User: My target is a bacterial winged helix-turn-helix domain-containing protein: MINRDIGATAGEVWHFLEANGETSWRQVEKRVNRPQRLVGMGIGWLAREDKVQVREEAGVYYVALKK
The starting design is an 85-residue minibinder: MSEEERAAREVLSALRRGDDDSFEALFELSDRYLPKSDADLFFFFLGYFAGQELVRRGERRPGEGSPEVSDEEIAARIAELLRRS

The two are predicted to dock like this:
Amino acid sequence: MINRDIGATAGEVWHFLEANGETSWRQVEKRVNRPQRLVGMGIGWLAREDKVQVREEAGVYYVALKK
Amino acid sequence: MSEEERAAREVLSALRRGDDDSFEALFELSDRYLPKSDADLFFFFLGYFAGQELVRRGERRPGEGSPEVSDEEIAARIAELLRRS
Repeated sequence: MINRDIGATAGEVWHFLEANGETSWRQVEKRVNRPQRLVGMGIGWLAREDKVQVREEAGVYYVALKK
Repeated sequence: MSEEERAAREVLSALRRGDDDSFEALFELSDRYLPKSDADLFFFFLGYFAGQELVRRGERRPGEGSPEVSDEEIAARIAELLRRS
């Protein structure tokens, strides 16, 4: 059950990033309609699949799809 | 074994089981011990390694994703995160 919820959340994060471009981690958490911990796990899931990159600038983390 | 390394081994065991109850215990560990910024990284690791575990079980096809991380390296990364808190 939890693994399917993580995978589903990863798909929603992917779609959000496709539509909005690079977005801060906190904004992804706010804009994707899932609990914050699932959003974080969804980002990790996408990173494992090498589909996202995460960068830090001035203490802020940004998430983007790899293209 | 340090408390952080012991907790990291419990995280690894929960990831291997992958069931709802095991993950709920991990969420409670995060709520009890981690500030918000470290919790985000912790959940990132949980999602990353949950995906890896499914590949190991043959429940997901191996892809062109990131290289597999050994159990020892997973435990070390989790233990380091817990020590920083």
How does it sit?

Advisor: Its second and third helices lie against a mostly helical surface. Binder Phe23, Phe27, Phe43 and Leu46 surround target Met41, binder Phe44 reaches target Trp25, and a later loop runs past target Trp45 and Arg48. Nothing has been assayed; all structures and binding effects here are computed predictions.

User: Does F23A/F27N/F43W/L46I make it a weaker binder?

Advisor: Yes, it is predicted to be far weaker. Binder positions 23 and 27 both lose target Met41, although Asn27 hydrogen-bonds to target Arg37. Trp43 and Ile46 keep their predecessors' partners. Stripping rings from around the methionine probably contributes.

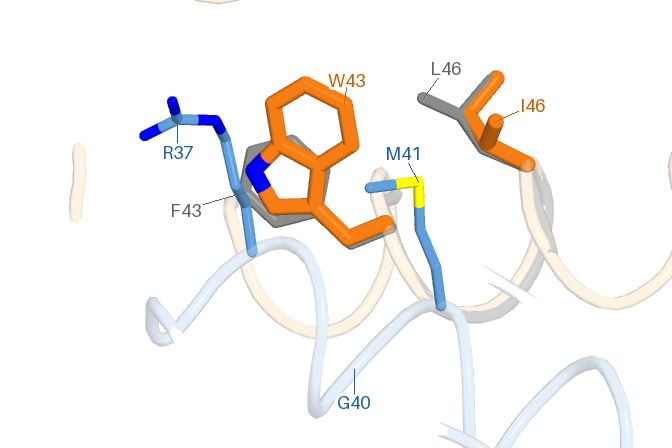
F43W and L46I beside target Arg37, Gly40 and Met41, with old side chains gray, new ones orange and target residues blue. Here and below, any dashes link polar atoms that lie close in one sampled model; the text goes by what most predictions agree on, which may be fewer bonds.

User: I'm tempted to drop Y48I. Would I miss a better binder?

Advisor: No, drop it; predicted binding declines. Tyr48 rests against target Gly44, Ala47 and Arg48, whereas isoleucine misses the alanine. Its branching near the backbone may also suit the binder's helix poorly.

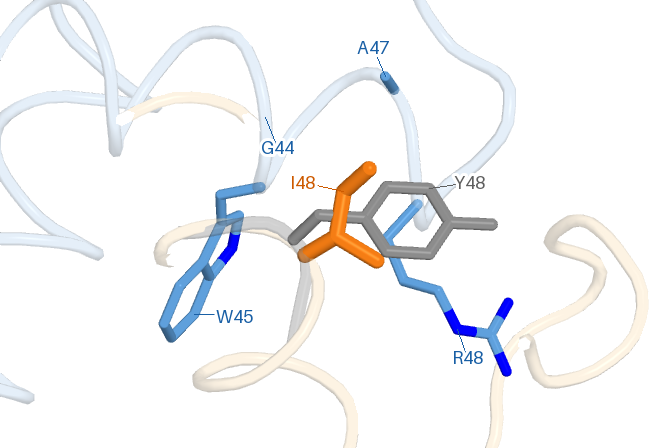
Y48I beside target Gly44, Trp45, Ala47 and Arg48.

User: With F27W/L46F/R60I/P67D, is binding tightened or loosened?

Advisor: Greatly loosened, by the prediction. Trp27 and Phe46 still meet target Met41, and Ile60 reaches target Glu49, but hydrogen bonds to the backbone of target Ile2 and Arg48 disappear. The larger side chains may shift the binder.

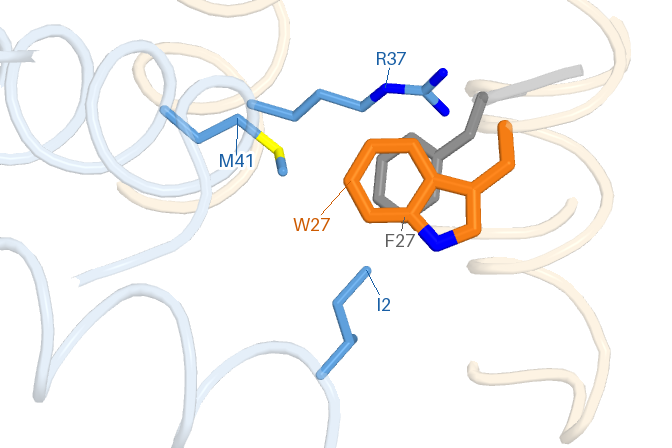
F27W beside target Ile2, Arg37 and Met41.

User: Is the F27Y/F43Y/L46V/G47M mutant weaker?

Advisor: Yes, much weaker in the model, with no reliable placement on the target. Binder Gly47 lies close to target Met41, Gly44 and Trp45, so methionine may not fit, though the other changes could matter too.

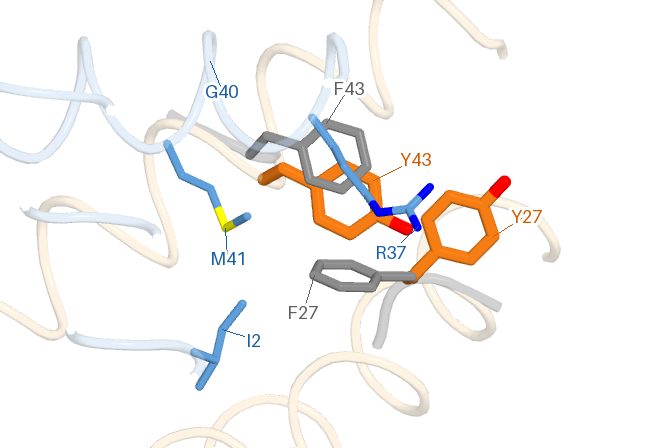
F27Y and F43Y laid onto the earlier pose, with target Ile2, Arg37, Gly40 and Met41.

User: Would skipping S13E/F43N/F44H/Y48L cost me a better binder?

Advisor: No, computed binding falls sharply, and the new contacts are uncertain. Phe43 and Phe44 cover target Gly40 and Gly44; polar replacements plausibly suit that flat helix face less well.

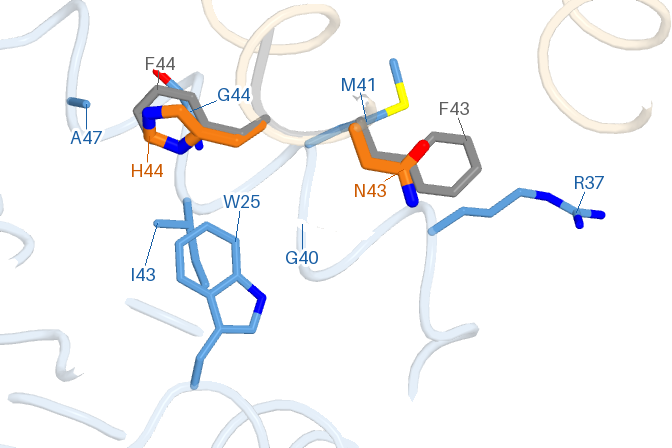
F44H and F43N near target Trp25, Gly40, Met41 and Gly44.

User: Does D19S/F27L/F43W/E68D tighten or loosen binding?

Advisor: The model has it loosening severely, leaving no trustworthy arrangement. Asp19 and Glu68 only graze the target, so I suspect the replacement of the phenylalanines against target Arg37 and Met41.

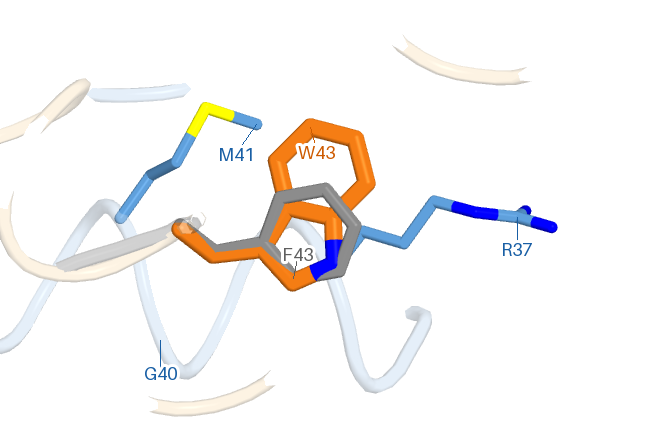
F43W beside target Arg37, Gly40 and Met41.

User: Might F27E/G47Y/R60Y/G65K weaken the binder?

Advisor: Yes, the predicted loss is large, and the binder's position is unresolved. Glu27 would put charge beside the hydrophobic target Met41, and Tyr47 would need far more room than glycine. Either could hurt.

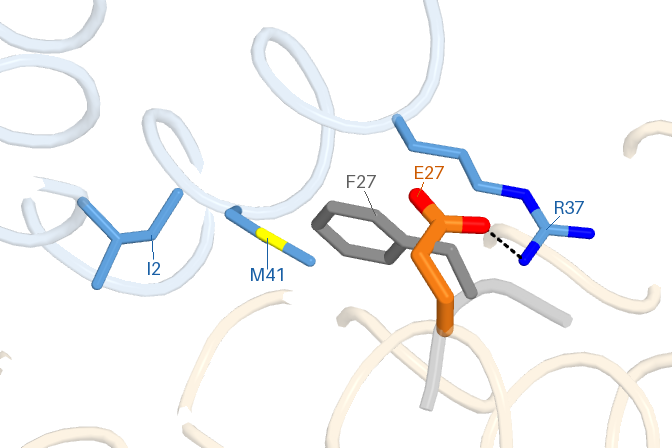
F27E beside target Ile2, Arg37 and Met41.

User: Can I leave D40L/S66D/E68D off the panel?

Advisor: You can; binding is expected to decline. Leu40 removes a like charge near target Glu29 and reaches target Tyr61, while Asp68 forms a salt bridge with target Arg48. Both look helpful, so the contacts explain little, though position 66 loses its backbone-to-backbone hydrogen bond with that arginine.

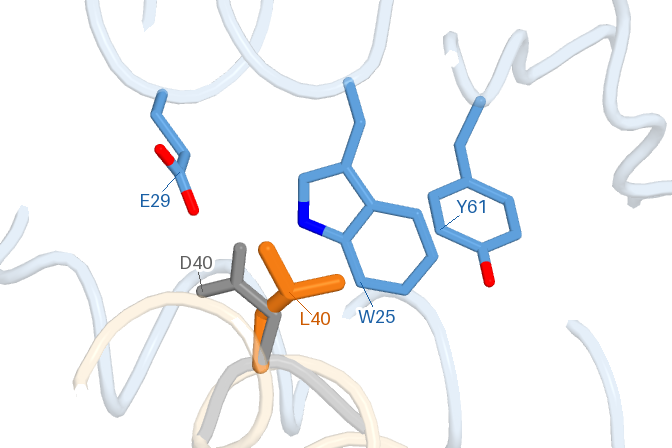
D40L beside target Trp25, Glu29 and Tyr61.

User: Is binding tighter or looser with F23H/F44N/Q52L?

Advisor: Far looser as modelled, with no dependable complex. Phe23 touches target Ile2 and Met41, and Phe44 touches target Trp25 and Ile43. Making both polar probably sacrifices hydrophobic burial in separate patches.

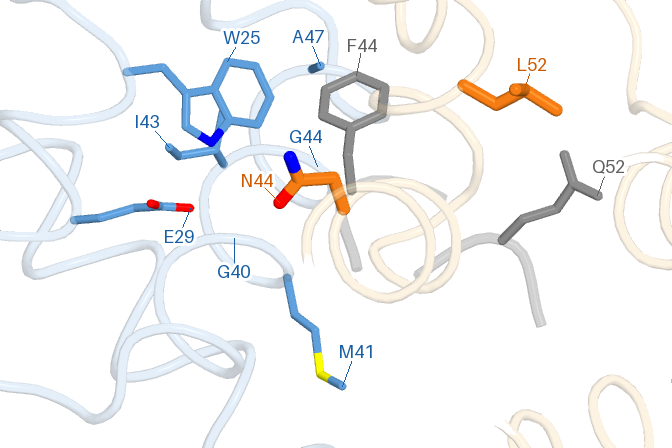
F44N and Q52L with target Trp25, Ile43, Gly44 and Ala47.

User: Would G47I/Y48W/P67M give a weaker binder?

Advisor: Yes, a far weaker one by prediction, and its contacts cannot be trusted. Gly47 and Tyr48 both face target Gly44, so enlarging them may hold the helices apart.

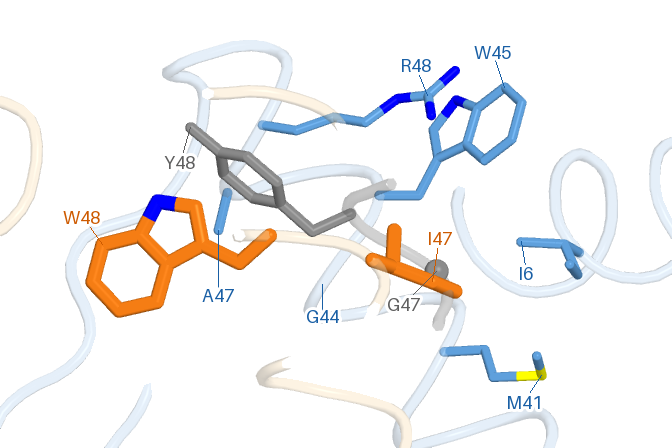
G47I and Y48W near target Met41, Gly44, Trp45 and Arg48.

User: If I discard R17A/F43D/Y48L, do I miss an improvement?

Advisor: No, modelled binding declines. Asp43 gains a salt bridge to target Arg37, Leu48 falls short of target Ala47, and position 17 has no lasting contact. The charge pair may not repay the loss of a ring over target Gly40 and Met41.

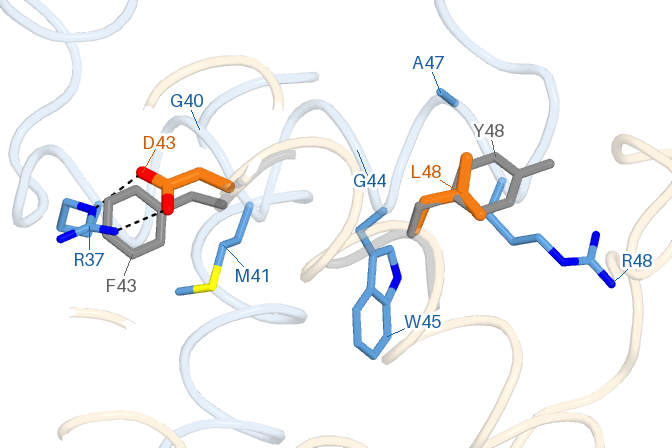
F43D and Y48L with target Arg37, Met41, Ala47 and Arg48.

User: Which way does F43L/L54P/R60F move binding?

Advisor: Toward looser, the model suggests. Leu43 loses target Gly40, Pro54 loses target Asn3, and Phe60 leaves target Trp45. Proline may also disturb the binder's third helix.

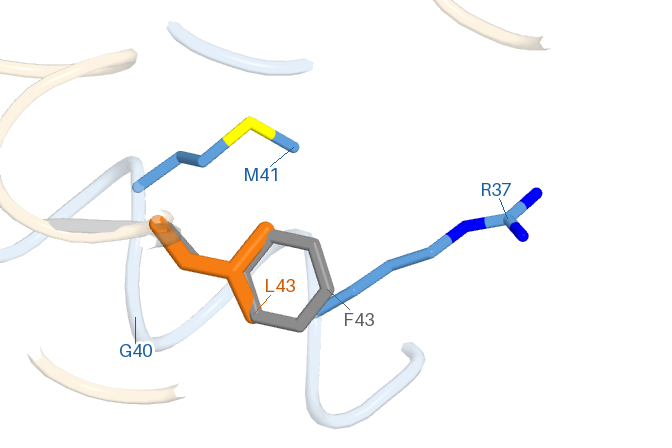
F43L beside target Arg37, Gly40 and Met41.

User: I wonder whether G18N/F44E/Y48H/Q52E weakens binding.

Advisor: Yes, drastically in the prediction, with no convincing docked structure. Glu44 would bring charge into the hydrophobic patch that phenylalanine fills at target Trp25, Ile43 and Ala47, a likely cost that this mutant cannot isolate.

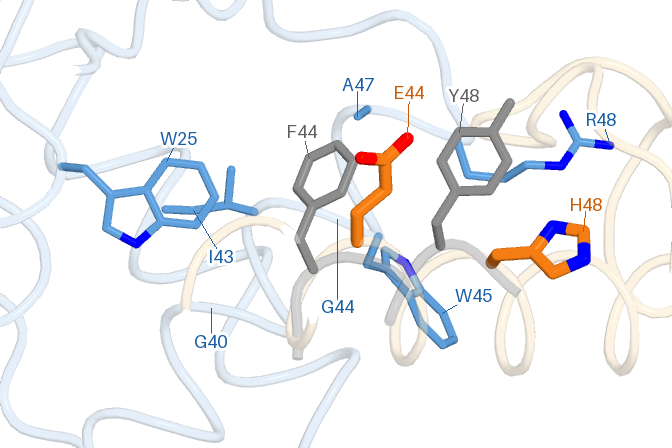
F44E and Y48H laid onto the earlier pose, with target Trp25, Ile43, Ala47 and Arg48.

User: Would dropping F43W/G65H/S66D mean losing a better binder?

Advisor: No, expected binding drops steeply. His65 meets target Asp50, and Asp66 trades backbone hydrogen bonds for a salt bridge with target Arg48. Trp43 keeps the same neighbors, but binder Asp20 lets go of target Met1 and Ile2. Every mutant with Trp43 so far fares poorly, suggesting excess bulk, though none tests it alone.

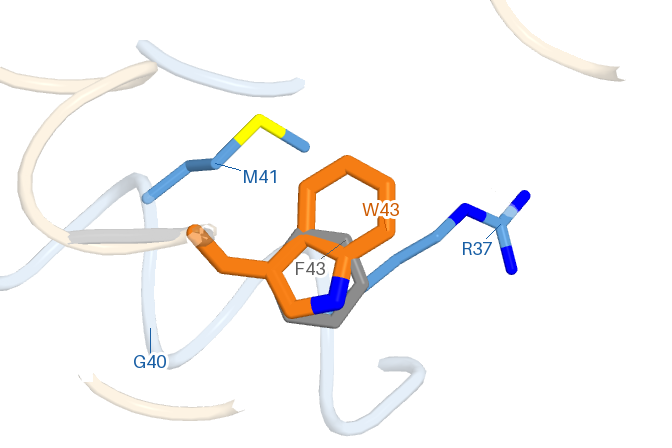
F43W with target Arg37, Gly40 and Met41.

User: With F44L/Y48A/S66A, does binding tighten or loosen?

Advisor: It is predicted to loosen, so the starting design remains the best so far. Leu44 loses target Ile43 and Ala47, while Ala48 and Ala66 merely brush target Arg48. Thinner packing and missing hydrogen bonds are plausible causes.

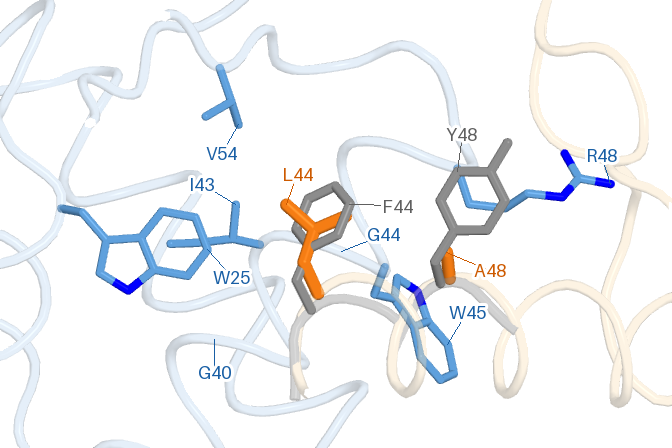
F44L and Y48A near target Trp25, Ile43, Gly44 and Arg48.

User: Does the G51S change make a weaker binder?

Advisor: Not weaker; it is predicted to be stronger, and it carries forward. Gly51 hardly reaches target Trp45, whereas serine settles against target Trp45 and Arg48. It seems to fill a small gap, and replacing glycine may also steady the helix.

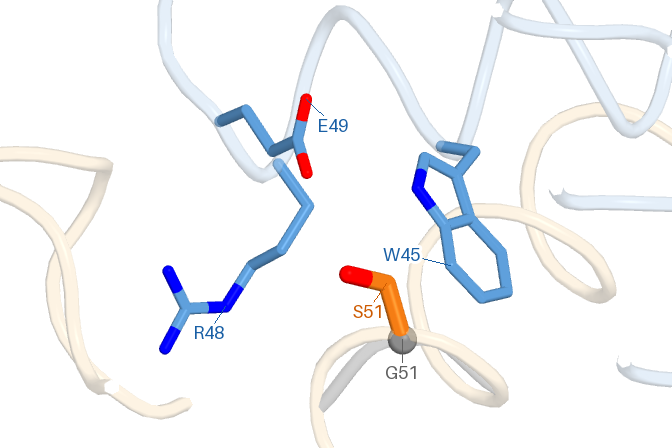
G51S beside target Trp45, Arg48 and Glu49.

User: I'm tempted to skip adding F23Y/Y48L/R60I/E68D. Would I miss anything?

Advisor: Yes, keep it; predicted binding improves over G51S alone, making this the best design so far. Tyr23 leaves target Met41 but lies against target Ile2, Asn3 and Ile6, hydrogen-bonding to the asparagine. A hydroxyl-bearing ring plausibly suits that partly polar patch.

Leu48 gives up target Ala47, Ile60 keeps target Trp45 but loses a salt bridge to target Glu49, and Asp68 makes no lasting contact. Target Arg48 gains hydrogen bonds from binder Ser51 and the Pro62 backbone while losing that from binder Ser66. No single change can claim the credit.

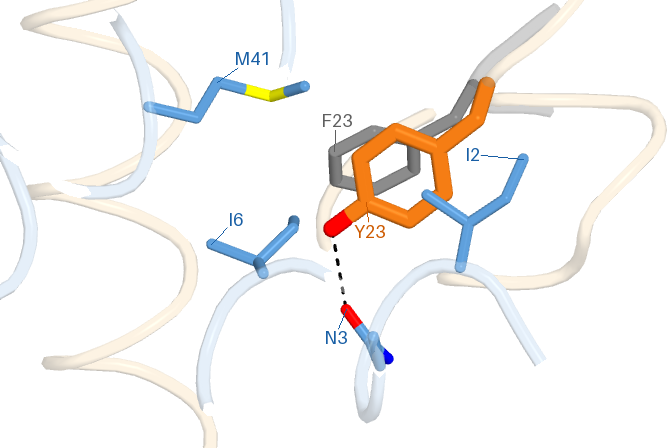
F23Y beside target Ile2, Asn3, Ile6 and Met41.

User: With L15V/F44Y/F45Y on top, is binding tightened or loosened?

Advisor: Tightened, going by the model, so these changes are kept too. Tyr44 covers target Trp25, Ile43, Gly44 and Ala47 just as phenylalanine does, while Val15 and Tyr45 have no consistent target partner. Binder Ser66 regains a backbone hydrogen bond with target Arg48. The benefit may be indirect; the changed residues' contacts don't explain it.

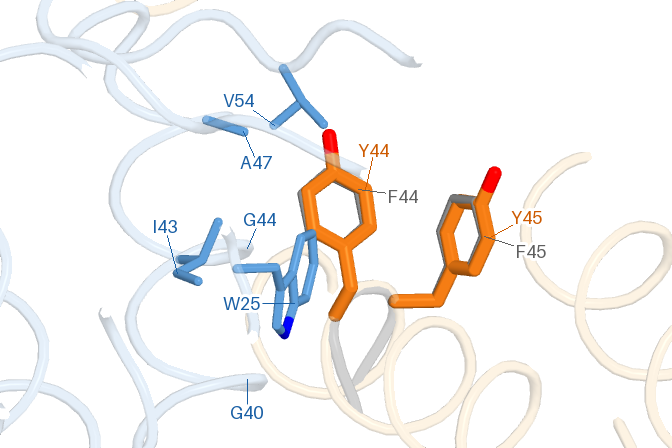
F44Y and F45Y with target Trp25, Ile43, Gly44 and Ala47.

User: Does D31Y/F43V/S51Y/S66Y weaken that design?

Advisor: Yes, it is computed to be weaker and is set aside. Tyr51 adds target Glu49, but the serine's hydrogen bond to target Arg48 goes, and Tyr66 contacts that arginine without the backbone pairing. Tyr31 exchanges a salt bridge with target Arg37 for a hydrogen bond and packing. Val43 retains only target Gly40, and the added rings apparently cannot offset these losses.

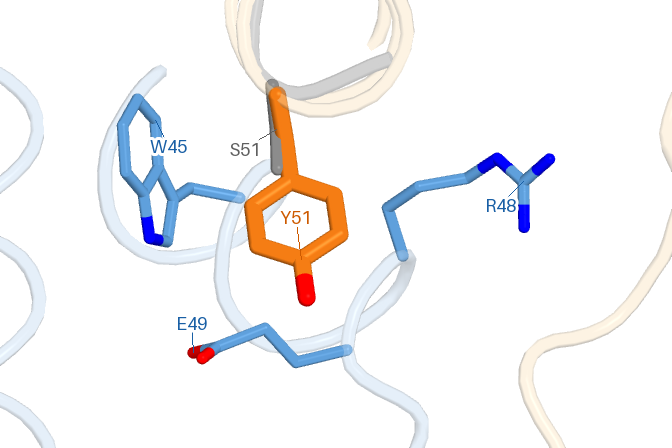
S51Y beside target Trp45, Arg48 and Glu49.

User: Which design is best overall?

Advisor: The one carrying L15V/F23Y/F44Y/F45Y/Y48L/G51S/R60I/E68D, which is predicted to bind far better than the start, with a confidently modelled interface: MSEEERAAREVLSAVRRGDDDSYEALFELSDRYLPKSDADLFFYYLGLFASQELVRRGEIRPGEGSPDVSDEEIAARIAELLRRS

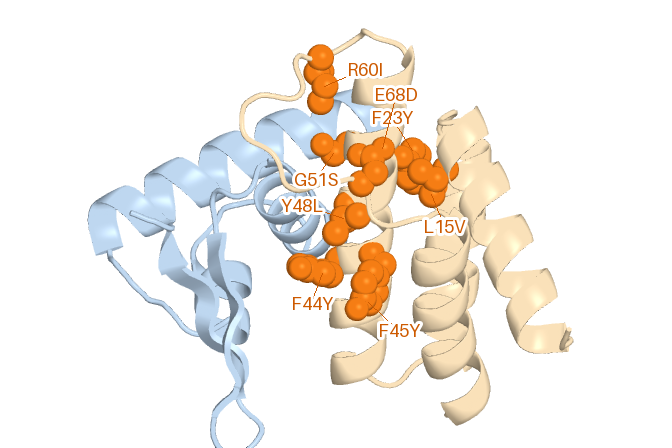
The final complex, with the target pale blue, the binder pale orange and changed side chains as orange spheres.

User: What does this target want from a binder?

Advisor: The predictions favor a hydrophobic core over the target helix bearing Gly40, Met41 and Gly44. On the binder, that means phenylalanine at 27 and 43, leucine at 46, and tyrosine or phenylalanine at 44, reaching target Trp25. Around it, they favor Tyr23 by target Asn3, Leu54 and Ile60 on target Trp45, and Asp31 paired with target Arg37. Target Arg48 is held by binder Leu48, the loop backbone and a small Ser51, the only improvement shown in isolation.

They disfavor polar, smaller or bulkier replacements at binder positions 27 and 43, charged or small side chains at 44, and bulk in place of Gly47, although those warnings come from combined changes. An extra salt bridge does not appear to compensate for lost packing or backbone hydrogen bonds.